# Redesigning a nanobody against an IS200-like transposase

The target is an IS200-like transposase from Xanthomonadales, possibly just one domain of the full protein. The site spans strands, helices and loops, mixing charged side chains with hydrophobic ones. The binder is a 121-residue nanobody with three binding loops, CDR1 to CDR3, on a supporting framework.

Target sequence: MPQHIVQRGNNRLPCFLDDGDRLRYLHLLHEALHATGCQLHAYVLMDKHVHLLAMPPAKGRIGQMMQRLGRNYVALFNGRHGRTGTLWEGRYKACLVNSADYVRRCYRYIELNPARARMTDDPMAYRWSSCPANLGQRRYSALAPHPGWLALGNDPIE

Starting nanobody: QVQLQESGGGLVQAGGSLRLSCAASGRDFSTLDMGWYRQAPGKERELVATISRGGFILYADSVRGRFTIARDNAKNTVYLQMNSLNPEDTAVYYCNADEDDEERNIWYYYWGQGTQVTVSS

Here is the predicted structure of the unmutated complex.
């Protein structure tokens, strides 16, 4: 069953300072997905928080994925910016996504976050979400579309 | 709804200083996380500095050591002291406030209209 995952920066501070941080996070996310067998359906990297929609192959795999990703990213962030200590405010939060309609709403919520935050006028232009890749304008090999999301784009003439 | 009003922008020579101010209203200031972003022509809006409601501060690497963010909760105001300015600091500077509903995992963002900072060589 897919999970909607949320994680925020410690002390209400940003968890990404620049695009180099976001690139490194996405690379580590790909490695963590591969190591745990989780499938990533959607993501957004905001300045102070992250949203993921991911399907685990078995119980406990989302926890393993997030532990690996979170620890490895903290080391890179601290090394790049000359800091020490924790980056994340506690453990991630997750909700089970138990219907195709809920999956579709999570996709939209996650991918529209940058426009809602006025980081961009066009969700397709925000490089740090799955929106460009899920609509075929960018490649991120870690993404796997959910069957409910594929049903929205099922026009054979497209 | 949160209203944000920036002031203090202008034209300055390289090596100079400016102090930006942002007055907030419409919400209890002590519950807001405040920040400054900037957008140069043809570029995306980028983080400059943040100061949380608890007083935790973070700077972008490009301004660390030159800029200082501070908040005055009694005046509902956040400041950005910008020293040793260079032409690369030329941008529209935006005051930002955010708050969140942790139960719903919803973030609310508020932006000022921006103030122009121009640094001549």
């Amino acid at each position: 069953m897919p999970q909607h995952i949320v994680q925020r920066g410690n002390n209400r501070l940003p968890c990404f300072l620049d695009d180099g941080d976001r690139l490194r996070y996405l690379h580590l996310l790909h490695e963590a997905l591969h190591a745990t067998g989780c499938q990533l359906h959607a993501y957004v990297l905001m300045d102070k928080h992250v949203h993921l929609l991911a399907m685990p192959p078995a119980k406990g795999r989302i926890g393993q994925m997030m532990q690996r990703l979170g620890r490895n990213y903290v080391a890179l962030f601290n090394g790049r910016h000359g800091r020490t200590g924790t980056l994340w405010e506690g453990r991630y939060k997750a909700c089970l996504v138990n219907s195709a309609d809920y999956v579709r709403r999570c996709y939209r919520y996650i991918e529209l976050n940058p426009a809602r935050a006025r980081m961009t006028d066009d969700p397709m232009a925000y490089r740090w979400s799955s929106c460009p890749a899920n609509l075929g304008q960018r490649r991120y090999s870690a993404l796997a579309p959910h069957p409910g999301w594929l049903a929205l784009g099922n026009d054979p003439i497209e | 709804q949160v209203q944000l009003q920036e002031s203090g922008g202008g034209l300055v020579q390289a090596g100079g200083s400016l102090r930006l101010s942002c007055a907030a209203s419409g919400r209890d200031f002590s519950t807001l996380d405040m920040g400054w972003y900037r957008q140069a022509p043809g570029k995306e809006r980028e983080l400059v500095a943040t100061i949380s409601r608890g007083g935790f501060i973070l700077y972008a690497d490009s301004v660390r050591g030159r800029f200082t963010i501070a908040r005055d909760n009694a005046k509902n105001t956040v400041y950005l002291q910008m020293n040793s300015l260079n032409p690369e600091d030329t941008a529209v500077y935006y005051c930002n406030a955010d708050e969140d509903d942790e139960e719903r995992n919803i973030w609310y963002y508020y932006w000022g209209q921006g103030t122009q900072v121009t640094v001549s060589s």

Residues are numbered sequentially along each chain, not by an antibody scheme. All structures and binding effects here are computed, and none has been tested experimentally. Each mutant is built from the best design so far and compared with it.

1. Q: What happens when the binder's arginine 53, in CDR2, goes to alanine? A: Predicted affinity falls. Arginine lies against the target's Arg12 despite their shared charge, while alanine only grazes it. The binder's Thr31 gains a backbone hydrogen bond to that residue, but its Asp100 loses a salt bridge there. The lost contacts may outweigh any relief from repulsion.

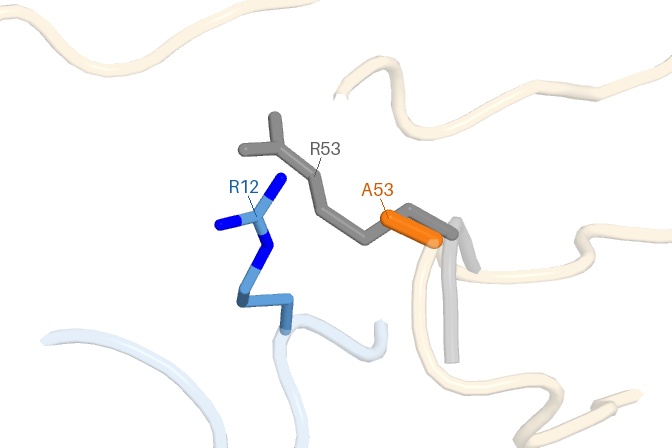
Arginine 53 to alanine beside Arg12, with the old side chain gray, the new one orange and target residues blue. These views use one predicted model apiece and draw its polar contacts as dashes; only those that persist from model to model count as bonds in the text.

2. Q: How does isoleucine 106 to valine, in CDR3, fare? A: It is predicted to be neutral. Isoleucine just brushes the target's Tyr109, and valine lightly touches target Tyr109 and Arg116, so the missing methyl group probably matters little. The starting design stays.

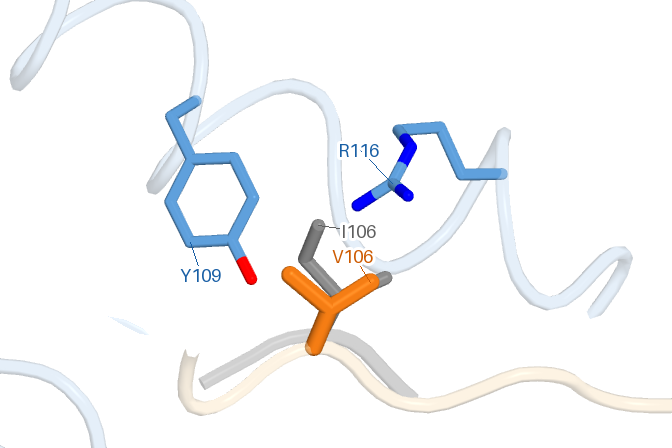
Isoleucine 106 to valine, with target Tyr109 and Arg116.

3. Q: What about phenylalanine 56 to leucine in CDR2, together with tyrosine 109 to histidine in CDR3? A: The pair is predicted to improve binding, and both are carried forward. Leucine rests on target Asn11 and Leu13, as phenylalanine did. Tyrosine hydrogen-bonded to target His49 and lay against Ala117, whereas histidine bonds backbone to backbone with Ala117 and leans on Met119. The binder's Asp33 gains a salt bridge to target Lys48, while its Trp111 loses contact with target Ala117 and Arg118. CDR3 may be better seated, but neither replacement can be credited alone.

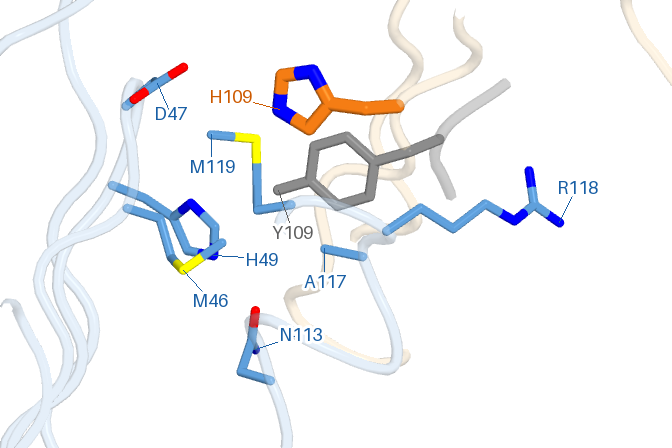
Tyrosine 109 to histidine, with target Asp47, His49, Ala117 and Met119 among the residues shown.

4. Q: What does asparagine 105 to serine do in CDR3? A: The mutant ranks far worse, and its position on the target is uncertain. Asparagine sits against target Val6 and makes backbone hydrogen bonds to His49 and His51, all strand residues. Serine may be too small to support this arrangement, though the unreliable model cannot confirm that.

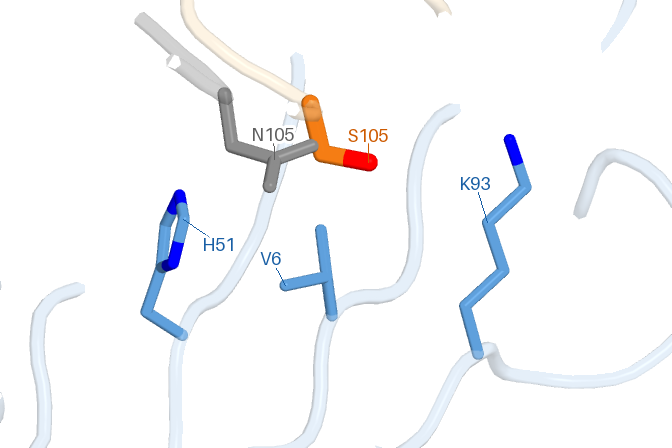
Asparagine 105 to serine, with target Val6, His51 and Lys93.

5. Q: How do serine 52 to glycine and leucine 58 to arginine, both in CDR2, turn out? A: They are predicted to be strongly deleterious, with no dependable model of the complex. Serine only skims target Asn11 and Leu13, while leucine covers Leu13, Pro14 and Leu17. A charge may suit that hydrophobic patch poorly, and glycine may loosen the loop. Their effects cannot be separated.

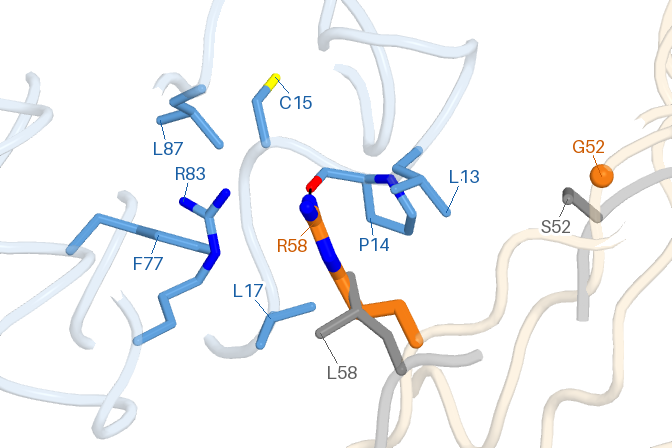
Leucine 58 to arginine and serine 52 to glycine, near target Leu13, Pro14 and Leu17.

6. Q: What follows from aspartate 98 to glutamine with glutamate 102 to tyrosine, both in CDR3? A: Predicted affinity drops. The acids formed salt bridges with target Lys48 and Arg8, respectively. Glutamine still touches Lys48 and hydrogen-bonds to Asp47, while tyrosine bonds to Arg8 and Arg12. The binder's Asp33 and Asp100 also lose bridges, to target Arg12 and Arg8 respectively. Neutral hydrogen bonds may be poor compensation on this positive surface.

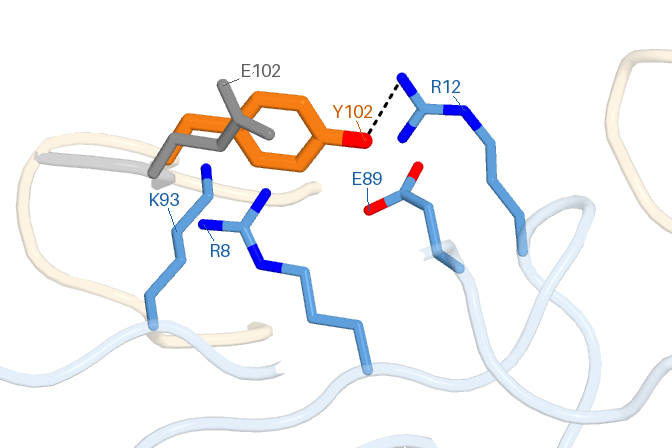
Glutamate 102 to tyrosine, with target Arg8, Arg12, Glu89 and Lys93.

7. Q: What is the effect of arginine 53 to asparagine in CDR2? A: It is predicted to impair binding severely. Asparagine keeps arginine's contact with target Arg12, adds a hydrogen bond and removes the like charge, so the local contacts do not explain the result. As with alanine, a CDR3 salt bridge disappears, here from binder Glu102 to target Arg8. Arginine may help organize its neighbors.

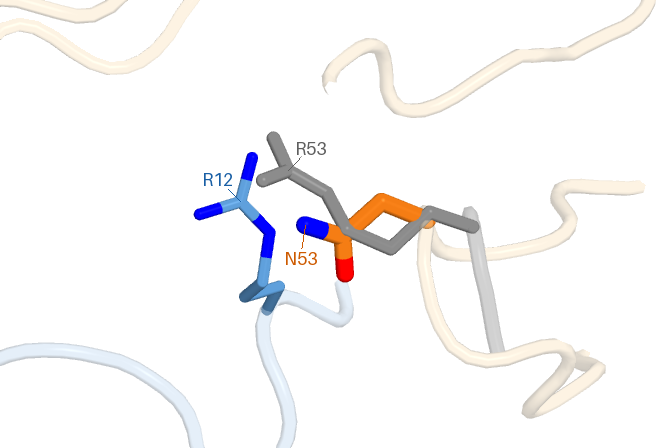
Arginine 53 to asparagine beside target Arg12.

8. Q: Where does isoleucine 57 to tyrosine, in CDR2, rank? A: It ranks better and joins the best design so far. Isoleucine has no consistent contact with the target, and tyrosine only grazes target Leu13. The binder's Glu102 also no longer sits near the like charge of target Glu89. These small shifts do not clearly explain the gain.

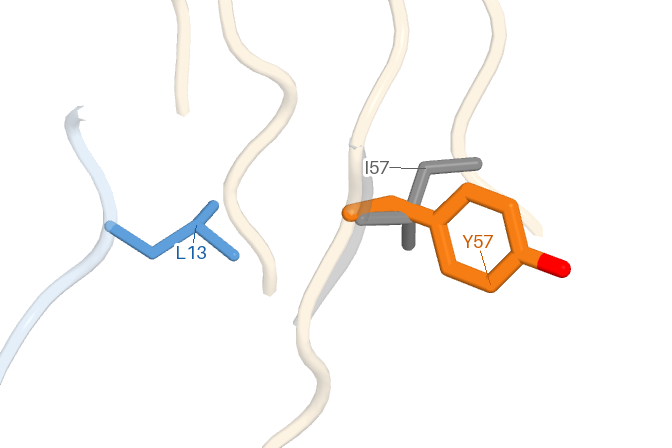
Isoleucine 57 to tyrosine beside target Leu13.

9. Q: What comes of tyrosine 108 to arginine in CDR3? A: Predicted affinity falls sharply. Tyrosine lies against target Arg116, while arginine finds no lasting partner. The binder's Arg104 and Asn105 also lose backbone hydrogen bonds to target Tyr109 and His49, respectively. An aromatic ring offers a flat face to an arginine side chain, and losing that support may unsettle the loop.

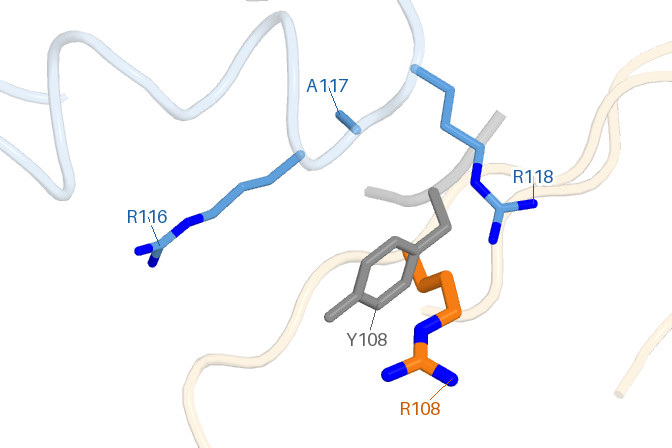
Tyrosine 108 to arginine, with target Arg116, Ala117 and Arg118.

10. Q: How does threonine 50 to tryptophan, in CDR2, compare? A: It ranks much worse, and the binder cannot be placed reliably. Threonine sits against target Pro14. Tryptophan's large double ring may simply not fit there, although the uncertain structure leaves this a guess.

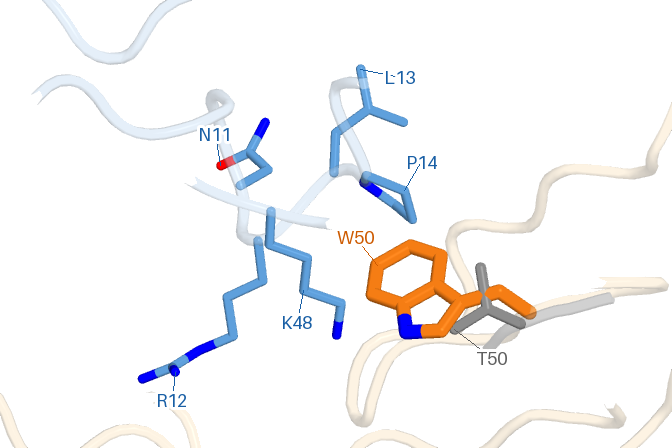
Threonine 50 to tryptophan, with target Asn11, Arg12, Leu13, Pro14 and Lys48.

11. Q: What about arginine 104 to isoleucine plus asparagine 105 to proline in CDR3? A: Together they are predicted to weaken binding greatly. Isoleucine loses arginine's backbone hydrogen bond to target Tyr109. Proline picks up a bond to that residue and still touches target Val6, but lacks asparagine's bonds to His49 and His51. Proline has no backbone NH to donate, which may contribute, though it is not tested alone.

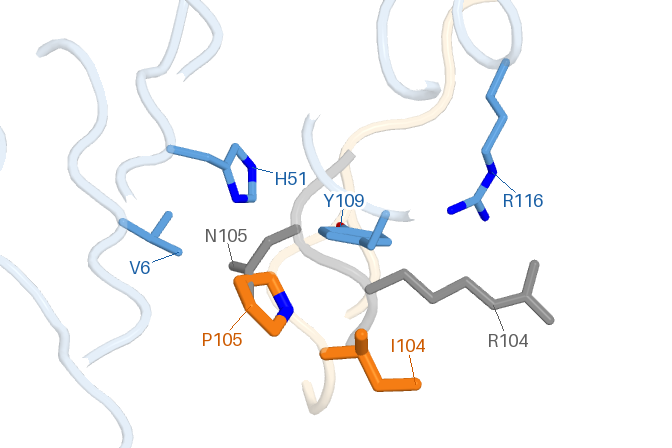
Asparagine 105 to proline and arginine 104 to isoleucine, with target Val6, His51, Tyr109 and Arg116.

12. Q: What happens with tryptophan 107 to glutamine in CDR3? A: The replacement is predicted to be highly deleterious. Tryptophan spreads across target Arg8, Lys48 and His49. Glutamine hydrogen-bonds to Asp47 and His49 but rests only against His49, and the binder's Asn105 loses its backbone bond to that histidine. Broad aromatic contact seems worth more here than added polar bonds.

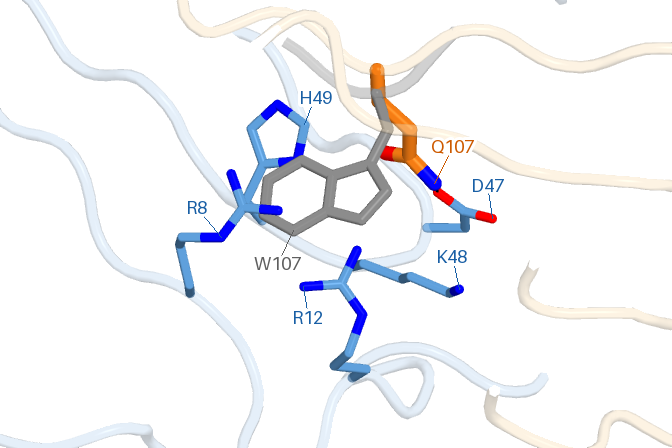
Tryptophan 107 to glutamine, with target Arg8, Arg12, Asp47, Lys48 and His49.

13. Q: How does tyrosine 108 to alanine fare in CDR3? A: Predicted affinity again falls steeply. The contact with target Arg116 vanishes, as does the salt bridge from binder Asp33 to target Lys48. Since uncharged alanine also fares badly, repulsion alone is unlikely to explain the arginine result. The missing ring is the common factor.

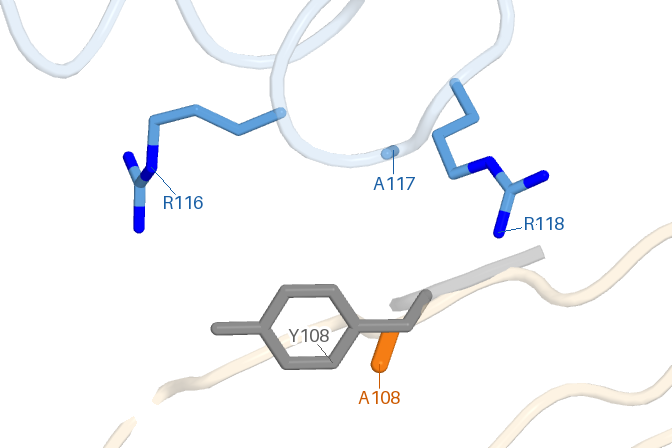
Tyrosine 108 to alanine, with target Arg116, Ala117 and Arg118.

14. Q: What do arginine 104 to isoleucine and tryptophan 107 to valine do together in CDR3? A: This mutant ranks far worse. Isoleucine keeps the backbone bond to target Tyr109 this time, but valine retains only His49 from tryptophan's footprint, giving up Arg8 and Lys48. That echoes the glutamine result and suggests size matters, though the replacement at binder position 104 may contribute.

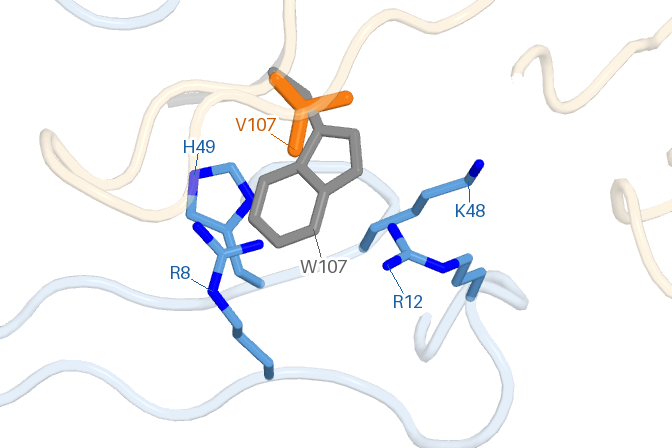
Tryptophan 107 to valine, with target Arg8, Arg12, Lys48 and His49.

15. Q: What is the result of histidine 109 to aspartate in CDR3? A: It is predicted to impair binding markedly. In the best design so far, histidine hydrogen-bonds to target Asp47, pairs with the backbone of Ala117 and leans on Met119. Aspartate merely lies against Ala117. A negative charge is probably unwelcome near the target's Asp47.

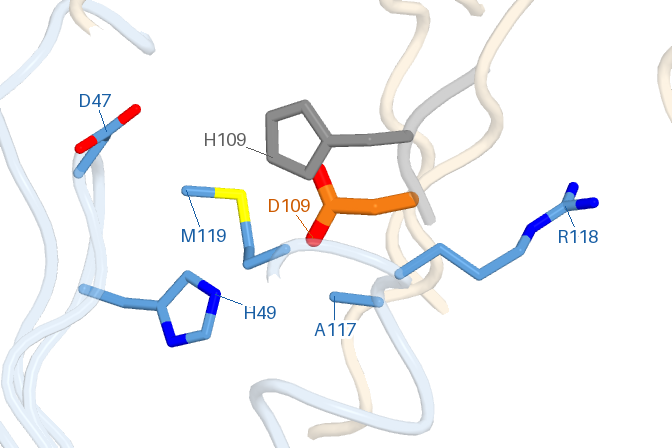
Histidine 109 to aspartate, with target Asp47, His49, Ala117, Arg118 and Met119.

16. Q: And glutamate 102 to aspartate with histidine 109 to arginine, both in CDR3? A: Predicted affinity declines greatly. The shorter acid loses its salt bridge and hardly reaches target Arg8. Arginine keeps the backbone bond to target Ala117 and forms a salt bridge with Asp47, but it also approaches positive Lys48 and gives up Met119. Either replacement could be responsible.

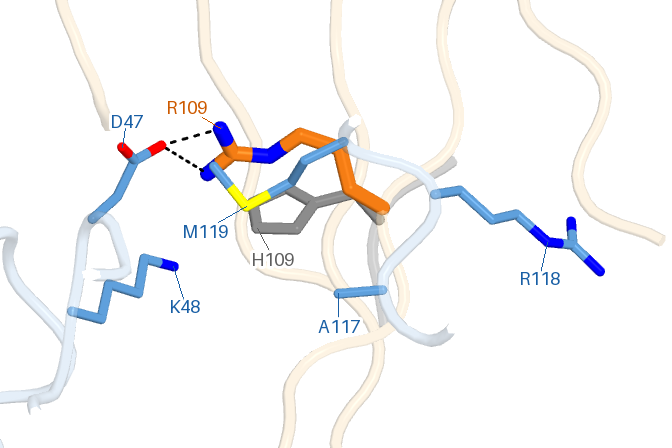
Histidine 109 to arginine, with target Asp47, Lys48, Ala117, Arg118 and Met119.

17. Q: What does aspartate 98 to glycine do in CDR3? A: Predicted affinity is essentially unchanged, and the replacement is not kept. Aspartate forms a salt bridge with target Lys48 but also sits near negative Asp47, whereas glycine makes no steady contact. The lost attraction and repulsion may roughly cancel.

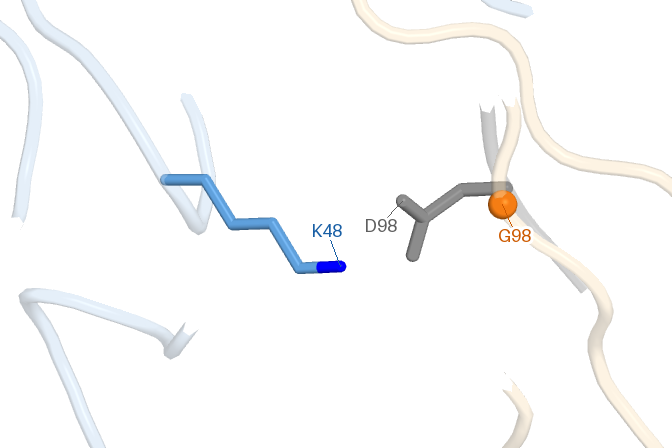
Aspartate 98 to glycine beside target Lys48.

18. Q: How do aspartate 100 to glutamine and isoleucine 106 to tyrosine, both in CDR3, compare? A: The pair is predicted to be strongly deleterious. Glutamine touches target Arg8 but lacks aspartate's salt bridges to Arg8 and Arg12. Isoleucine, by now nestled against target Asn113, Arg116 and Ala117, gives way to a ring that lies on target Tyr109 instead. Lost charge, added bulk or both may be the cause.

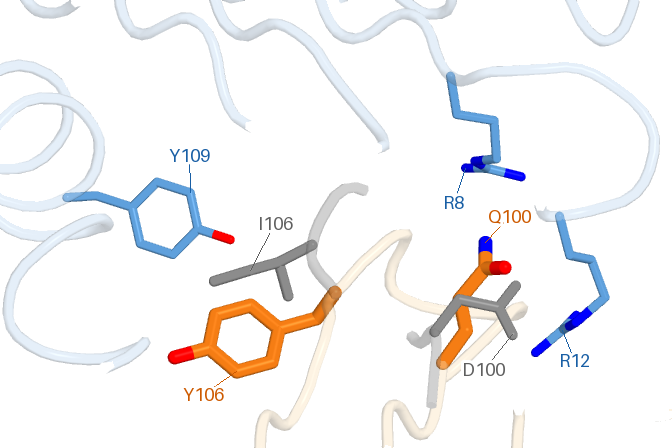
Isoleucine 106 to tyrosine and aspartate 100 to glutamine, with the old binder overlaid on the new pose near target Arg8, Arg12 and Tyr109.

The best design overall is mutant 8, carrying phenylalanine 56 to leucine, isoleucine 57 to tyrosine and tyrosine 109 to histidine. It ranks far better than the start, and its interface is modeled with confidence.

Final nanobody: QVQLQESGGGLVQAGGSLRLSCAASGRDFSTLDMGWYRQAPGKERELVATISRGGLYLYADSVRGRFTIARDNAKNTVYLQMNSLNPEDTAVYYCNADEDDEERNIWYHYWGQGTQVTVSS

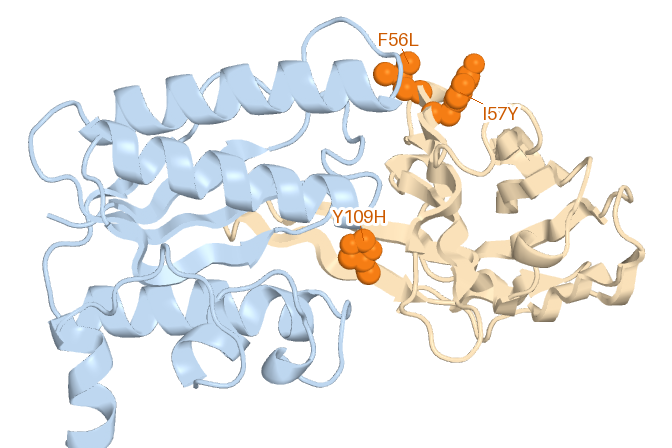
The final complex, with the target pale blue, the binder pale orange and the changed side chains as orange spheres.

What does this target want from a binder? In CDR3, the predictions favor Asn105 against the target's strands, a broad Trp107 over target Arg8, Lys48 and His49, an aromatic Tyr108 on target Arg116, and His109 between target Asp47 and Met119. They also favor keeping the binder's acidic Asp33, Asp100 and Glu102 facing the basic patch of Arg8, Arg12 and Lys48, though none of these acids is tested alone.

In CDR2, the predictions favor a compact Thr50 on target Pro14, Arg53 beside target Arg12, and Tyr57 at the edge. Leucines at binder positions 56 and 58 cover the hydrophobic patch around target Leu13, though the evidence for them comes from paired replacements.

The changes to avoid are bulk at binder position 50, smaller side chains at 53 or 105, loss of the rings at 107 or 108, and an acid at 109. Glycine at 98 and valine at 106 appear tolerated in the designs where they are tried. A new hydrogen bond or one less like-charge pairing does not by itself raise predicted affinity, so judge each replacement by what the rest of the interface keeps.